Target, a putative tRNA (adenine(37)-N6)-methyltransferase or one domain of it: MDTRTFTVKPVGIVHADDESFSIEVAGPFRPALQELEGFSHIVVLWWSDRVDTPECRSETVCKKPYTRGPETVGIFATRSPVRPNPIALSVVPVVDIDTASGIIRVAYIDADDATPVLDIKPYLPATERVREVGVPAWSSHWPQWYEENPGFDWAAEFTFEE

Starting nanobody, numbered sequentially along the chain: QVKLQESGGGLVQPGESLTLSCAVSVRVPSVLESGWYRQAPGKQREMVASISMGGGIKYLDSVKGRFTVSRDNTKNTVKLQMNSLKPEDTAIYYCNARKWTKKGTKDYWGQGTQVTVSS

Predicted structure:
Amino acid sequence: MDTRTFTVKPVGIVHADDESFSIEVAGPFRPALQELEGFSHIVVLWWSDRVDTPECRSETVCKKPYTRGPETVGIFATRSPVRPNPIALSVVPVVDIDTASGIIRVAYIDADDATPVLDIKPYLPATERVREVGVPAWSSHWPQWYEENPGFDWAAEFTFEE
Amino acid sequence: QVKLQESGGGLVQPGESLTLSCAVSVRVPSVLESGWYRQAPGKQREMVASISMGGGIKYLDSVKGRFTVSRDNTKNTVKLQMNSLKPEDTAIYYCNARKWTKKGTKDYWGQGTQVTVSS
Repeated sequence: MDTRTFTVKPVGIVHADDESFSIEVAGPFRPALQELEGFSHIVVLWWSDRVDTPECRSETVCKKPYTRGPETVGIFATRSPVRPNPIALSVVPVVDIDTASGIIRVAYIDADDATPVLDIKPYLPATERVREVGVPAWSSHWPQWYEENPGFDWAAEFTFEE
Repeated sequence: QVKLQESGGGLVQPGESLTLSCAVSVRVPSVLESGWYRQAPGKQREMVASISMGGGIKYLDSVKGRFTVSRDNTKNTVKLQMNSLKPEDTAIYYCNARKWTKKGTKDYWGQGTQVTVSS
């Protein structure tokens, strides 16, 4: 098996409190924000540093993570932060971007305060919007639109909390 | 924090039109939902019109065809065009925005603007 490792470093940090969410991009990377304004949504790749442990990173399967799901689900069929490489992906609505300060205010991000940000990409309809999306039957009742997520009882869908 | 400021209310005759405007302190398409509610004396506040983040529009049945809600992302405004006004439309009209919080959502409200349609 290929045993190469790759080095990444944070480009920014999440600031989050109860009603205020932003990403602060570190000084060296602020020029990369040029022309990001105008995209209503961005994709944020962040590091789940709270679960960056040898034990958590050795996990490849999950036992019945979803109440209506199979008894065993491979980690790659989940969005669990516990996984071999704890890279998380959030699509987030942009409120505004201040390129000079490196502050991107967002409507919401599900990362904790002080979470390291690895990368930022624009949300591109050409690569992200698929008209006919299929999912396994056990997840077919989940919301199909981003804006519906807050109204859905996600707590009832997981067999574990947090 | 989201701040909302309504304008455009007033006294009109039946059949006339008014345009309500709401200045919103955040970019409008970045909030989950925005729109207009109204409250007549002695009644509960009711939804009149709303626009979701994805562009979906809803109206109270009694105003369909007479009222049009819209948003202007450049000016950060949400507008309500009210045509063919009736005495029954008399109320305080409130601008609303719904925003994500860490634990769910929160509604923000303007101070309200009075619309009076003479009987």

The site combines a target loop carrying Asp18 and Glu19, a largely nonpolar patch of Pro93, Val95, Ala107 and Tyr108, and a helical stretch bearing Tyr146, Glu147 and Pro150. The nanobody's CDR3 spans all three, with Trp100 against the patch and helix, while CDR1 reaches Val95 and the helix and CDR2 meets Pro93. All structures and binding effects described here are computed, not measured. Each mutant is compared with the parent, the best design up to that point, and all substitutions are in the binder.

The first mutant, S30G with Y108W, is predicted to be harmful. In the parent, Ser30 of CDR1 grazes the target's Val95 and Ala107, and the binder's Tyr108 in CDR3 hydrogen-bonds to the target's Glu19. The mutant cannot be placed reliably, but losing the tyrosine hydroxyl or loosening CDR1 with glycine could each be responsible.

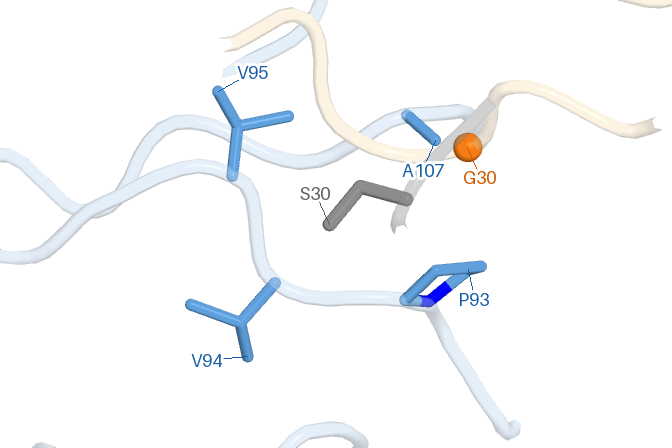
S30G, overlaid on the parent's pose near target Pro93, Val95 and Ala107, with the old side chain gray, the new one orange and target residues blue. The close-ups each come from a single predicted structure, whose polar contacts are dashed; the discussion ignores those that don't recur across predictions.

S30W with K102R also gives a predicted loss, again with no dependable pose. Tryptophan puts a large ring where serine only skims the nonpolar patch. The binder's Lys102 bonds backbone to backbone with the target's Asp18, which arginine could in principle do too.

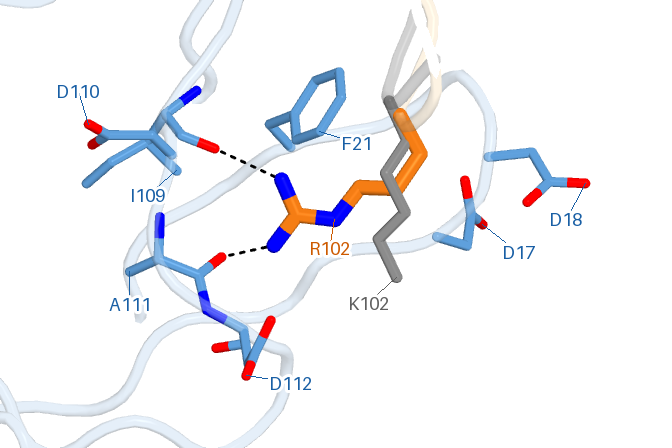
K102R beside target Asp17, Asp18, Phe21 and Asp112.

Combining V26Y and M53L is predicted to be harmful. The binder's Val26 has no lasting contact with the target, whereas Met53 rests against the target's Pro93. Branched leucine may fit there less well than flexible methionine, though the mutant's placement is too uncertain to tell.

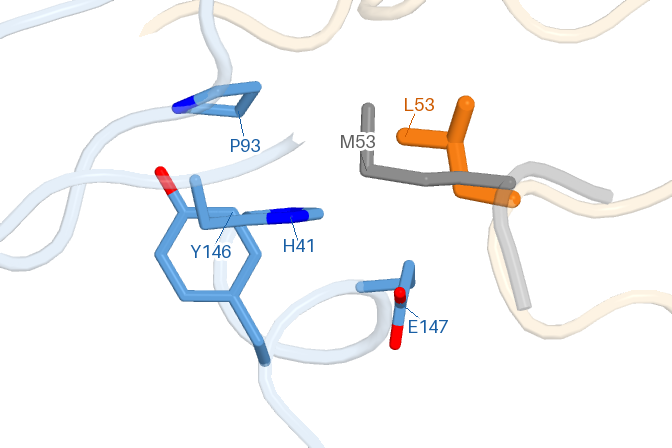
M53L, overlaid on the parent's pose near target His41, Pro93 and Glu147.

L32Y with W100R is predicted to be harmless, with no gain either, so the parent stays. Tyr32 keeps leucine's contact with the target's Pro150 but not Glu147. Arg100 still lies against the target's Tyr108 and Pro150, giving up Pro93, Ala107 and Tyr146. The binder's Lys102 newly reaches the target's Asp17 and Phe21, which may offset the reduced packing.

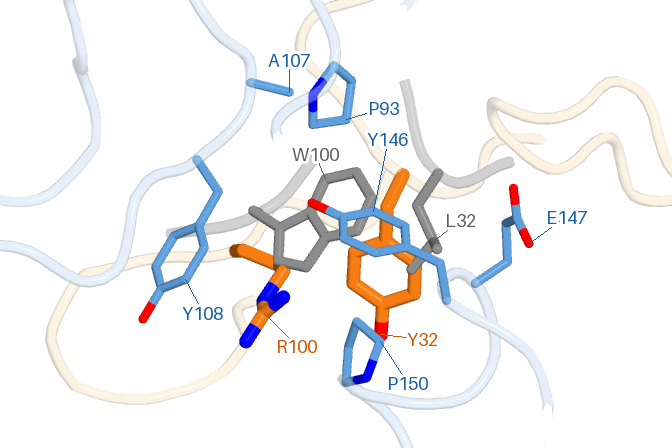
W100R and L32Y among target Pro93, Tyr108, Tyr146, Glu147 and Pro150.

A predicted loss follows from L32E and S34A, both in CDR1, and the pose is unresolved. Leu32 lies against the target's Glu147 and Pro150, so glutamate would bring one negative charge up to another. Repulsion is plausible, although Ser34, which has no regular target contact, could matter to the binder's own structure.

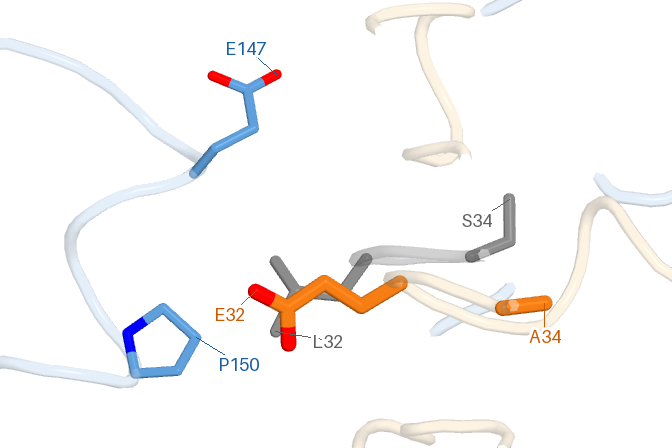
L32E and S34A with target Glu147 and Pro150.

R27T with P29E brings a predicted gain, and this mutant becomes the parent. Thr27 touches the target's Val95 as arginine did, and neither residue at position 29 makes a persistent contact. The binder's Lys102 picks up the target's Asp17. These small differences explain little, so a more negative or differently shaped CDR1 may be what helps.

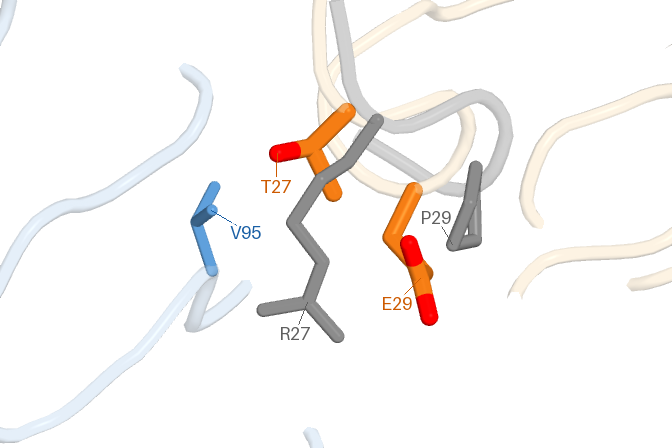
R27T and P29E near target Val95, with the old binder overlaid on the new pose.

M53R with T105L is predicted to be very harmful, and no clear binding arrangement emerges. The binder's Met53 and Thr105 each lie against a target proline, Pro93 and Pro150 respectively. Arginine would bring charge to a nonpolar contact, and leucine adds bulk while removing a hydroxyl.

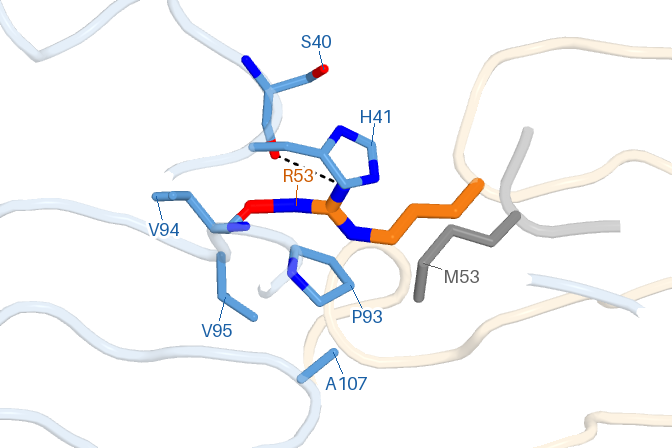
M53R near target Ser40, His41, Pro93 and Val95.

For K102Y with K106N, the predicted loss is large as well. The parent's Lys102 runs along the target's Asp17, Asp18 and Phe21 and makes the backbone bond to Asp18, while Lys106 now only brushes Glu19. The mutant has no trustworthy pose, but stripping two positive charges from beside an acidic loop is a reasonable suspect.

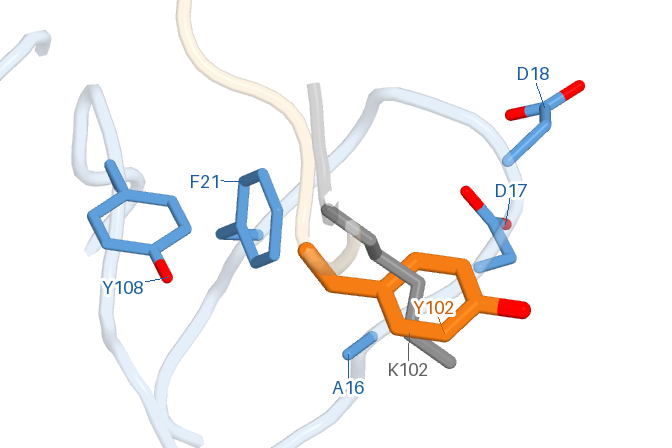
K102Y beside target Asp17, Asp18 and Phe21.

The CDR2 pair M53Y and G54R is predicted to be very helpful, and both are carried forward. Tyr53 keeps methionine's contact with the target's Pro93, and also lies against His41 and Glu147 and hydrogen-bonds to both. Where Gly54 hardly reached Glu147, Arg54 extends along the target's Ser40 and His41. A ring with a polar tip seems well suited to this mixed surface, though the two substitutions share the credit. The gain comes despite the binder's Leu32 leaving Pro150 and Trp100 leaving Tyr146.

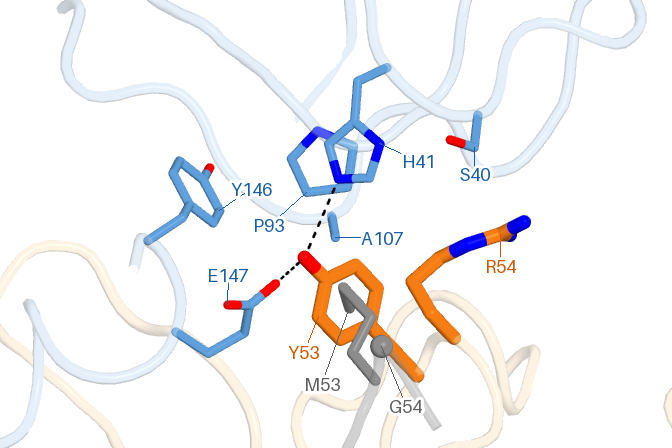
M53Y and G54R among target Ser40, His41, Pro93 and Glu147.

T27D with V28L yields a predicted gain and becomes the parent. In the outgoing parent, Thr27 touches the target's Val95 and hydrogen-bonds to its Arg105. Asp27 keeps Val95 and turns that bond into a salt bridge. The progression from arginine through threonine to aspartate fits a preference for negative charge opposite Arg105. Position 28 stays clear of the target, though leucine could act indirectly.

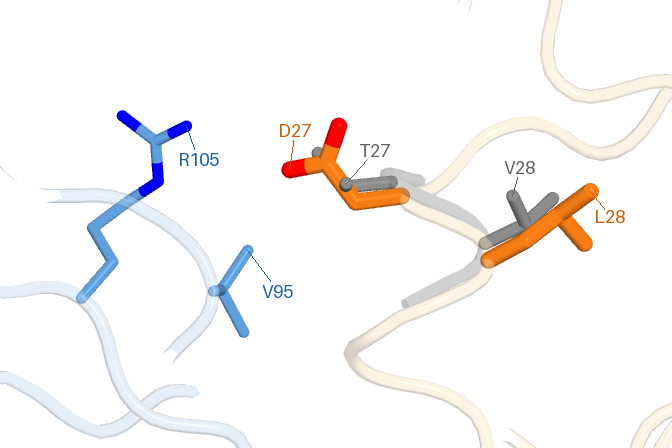
T27D and V28L with target Val95 and Arg105.

R54N with K106M is predicted to be harmful. Asn54 gives up arginine's contacts with the target's Ser40 and His41 and hydrogen-bonds to Glu147, while Tyr53 loses its own bond to that glutamate. Met106 drops lysine's faint contact with the target's Glu19. New packing elsewhere, including Tyr53 against the target's Tyr146 and Leu32 against Pro150, apparently does not compensate.

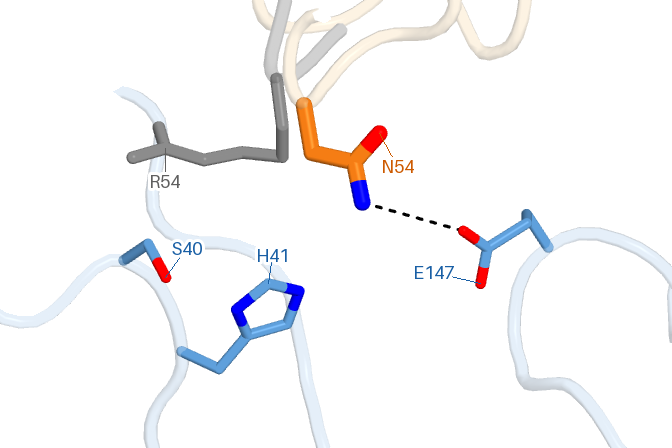
R54N near target Ser40, His41 and Glu147.

Pairing S30L with K106H produces a predicted loss. Ser30 sits against the target's Ala107, but Leu30 turns to Val95, and the binder's Asp27 loses its contact there, which suggests crowding within CDR1. His106 makes no lasting contact with the target's Glu19.

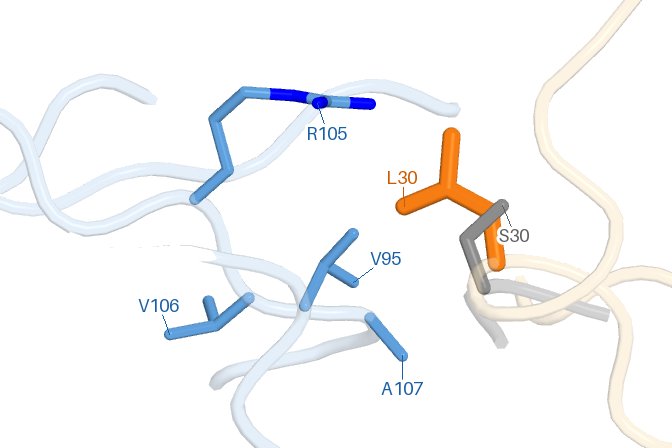
S30L among target Val95, Arg105 and Ala107.

G104L with Y108H is predicted to be very harmful. Leu104 only skims the target's Pro150, as glycine did. The binder's His108 still hydrogen-bonds to the target's Glu19 but lacks tyrosine's packing against it, and Lys102 gains a backbone hydrogen bond with the target's Tyr108. The contacts hardly account for so large a drop, and replacing glycine may strain CDR3.

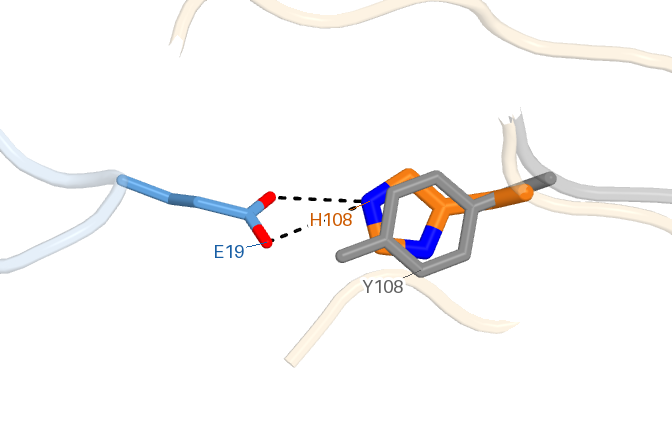
Y108H beside target Glu19.

A large predicted loss comes with Y53R and Y108P, which leave no credible pose. They remove the binder's Tyr53 ring from the target's His41, Pro93 and Glu147, and its Tyr108 ring from Glu19. Arginine is not evidently rescued by the nearby glutamate, although proline could be disruptive enough alone.

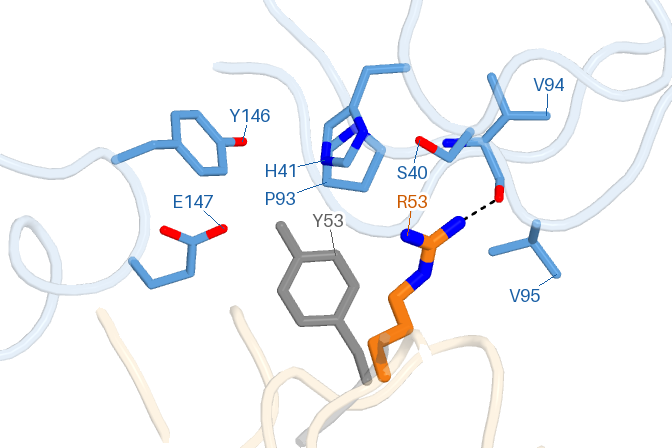
Y53R among target His41, Pro93, Tyr146 and Glu147.

R54K with Y108L is also predicted to be very harmful. Lys54 preserves arginine's contacts with the target's Ser40 and His41, whereas Leu108 no longer engages Glu19. The binder's Lys99 gains packing against Glu19, but Thr101 loses it, Lys102 lies less closely against Asp18, and Asp27 leaves Val95. This points toward the missing tyrosine, without clearing Lys54.

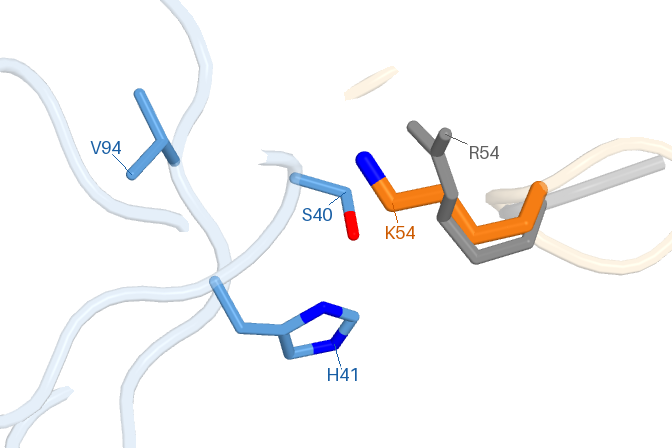
R54K near target Ser40, His41 and Val94.

With L32M and G104A, the result is a predicted loss. Met32 trades leucine's packing against the target's Glu147 for glancing contacts with Glu147 and Pro150, and the binder's Trp100 comes away from Pro93. Ala104 gets no more from Pro150 than glycine does, so the interface appears looser overall.

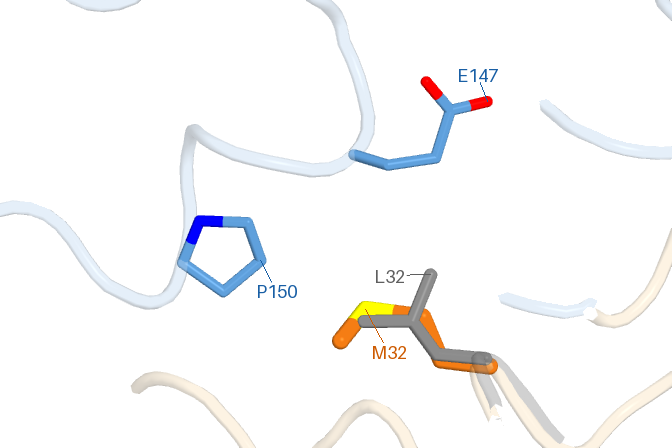
L32M beside target Glu147 and Pro150.

K102R with T105N is predicted to be harmful. Arg102 keeps lysine's packing and backbone bond with the target's Asp18, adds Asp17 and Phe21, and forms a salt bridge with Asp112. Asn105 retains threonine's contact with the target's Pro150, and the binder's Lys99 and Trp100 gain packing. The contacts do not explain the loss, and a richer-looking interface is no guarantee of improvement.

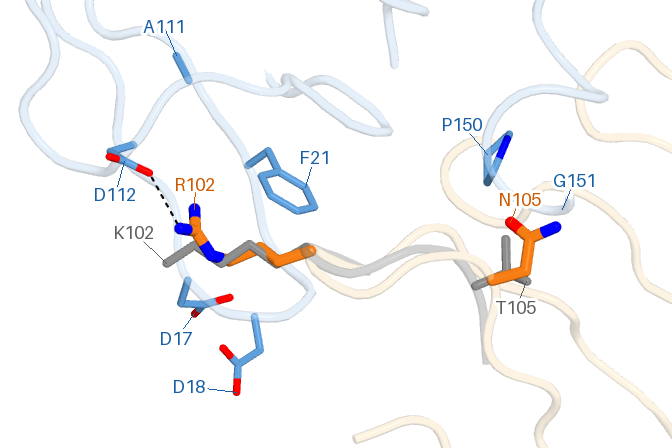
K102R and T105N with target Asp17, Asp18, Phe21, Asp112 and Pro150.

L32F with T101I gives a predicted loss. Phe32 keeps the target's Glu147 and adds Pro150, Ile101 stays against Glu19, and the binder's Lys102 gains a backbone hydrogen bond with the target's Tyr108. No lost contact accounts for this, though isoleucine may suit the acidic loop less well than polar threonine.

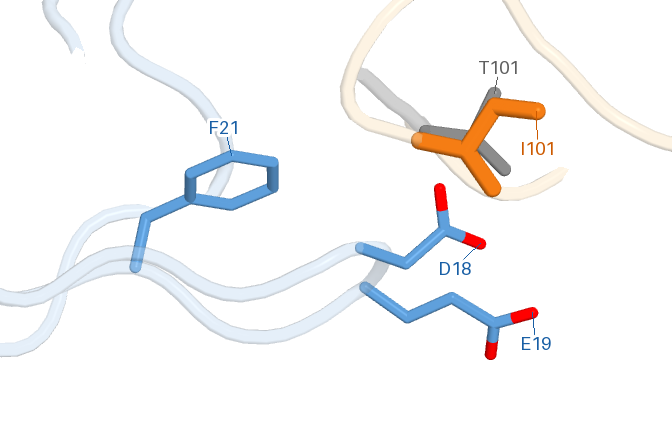
T101I beside target Asp18, Glu19 and Phe21.

The best design overall comes from the T27D and V28L mutant, and carries R27D, V28L, P29E, M53Y and G54R relative to the start: QVKLQESGGGLVQPGESLTLSCAVSVDLESVLESGWYRQAPGKQREMVASISYRGGIKYLDSVKGRFTVSRDNTKNTVKLQMNSLKPEDTAIYYCNARKWTKKGTKDYWGQGTQVTVSS

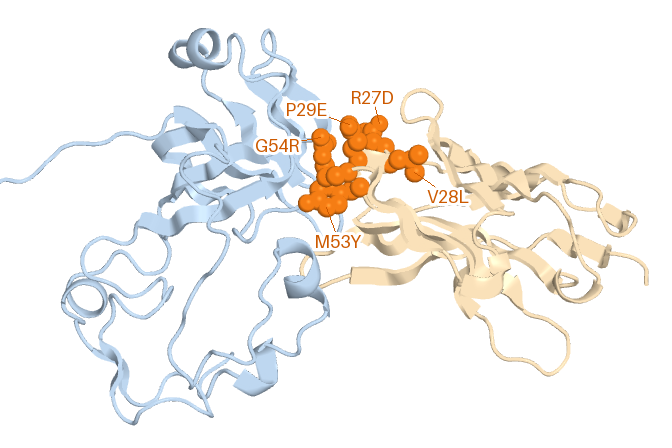
The final complex, with the target pale blue, the binder pale orange and side chains that differ from the start as orange spheres.

This design shows a large predicted gain over the start, with moderate confidence in its interface. Because substitutions come in pairs, preferences at single positions remain inferences.

In CDR2, the predictions favor tyrosine at 53, covering the target's Pro93 and bonding to His41 and Glu147, together with arginine at 54 along Ser40 and His41. In CDR1, they favor an acidic residue at 27 facing the target's Arg105, a small serine at 30 and leucine at 32. In CDR3, they favor keeping tyrosine at 108, which both bonds to and lies against the target's Glu19, since every mutant replacing it is a predicted loss. The binder's Lys99, Thr101 and Lys102 complete the hold on that acidic loop, and Thr105 meets the target's Pro150. Trp100 covers the nonpolar patch, although arginine is tolerated there alongside Tyr32 in the starting design.

The predictions argue against arginine at binder position 53, bulk at 30, an acid at 32 next to the target's Glu147, and replacing Gly104, Lys102 or Lys106. What they favor overall is complementary charge at the edges of the site and tyrosines that can pack and hydrogen-bond at once.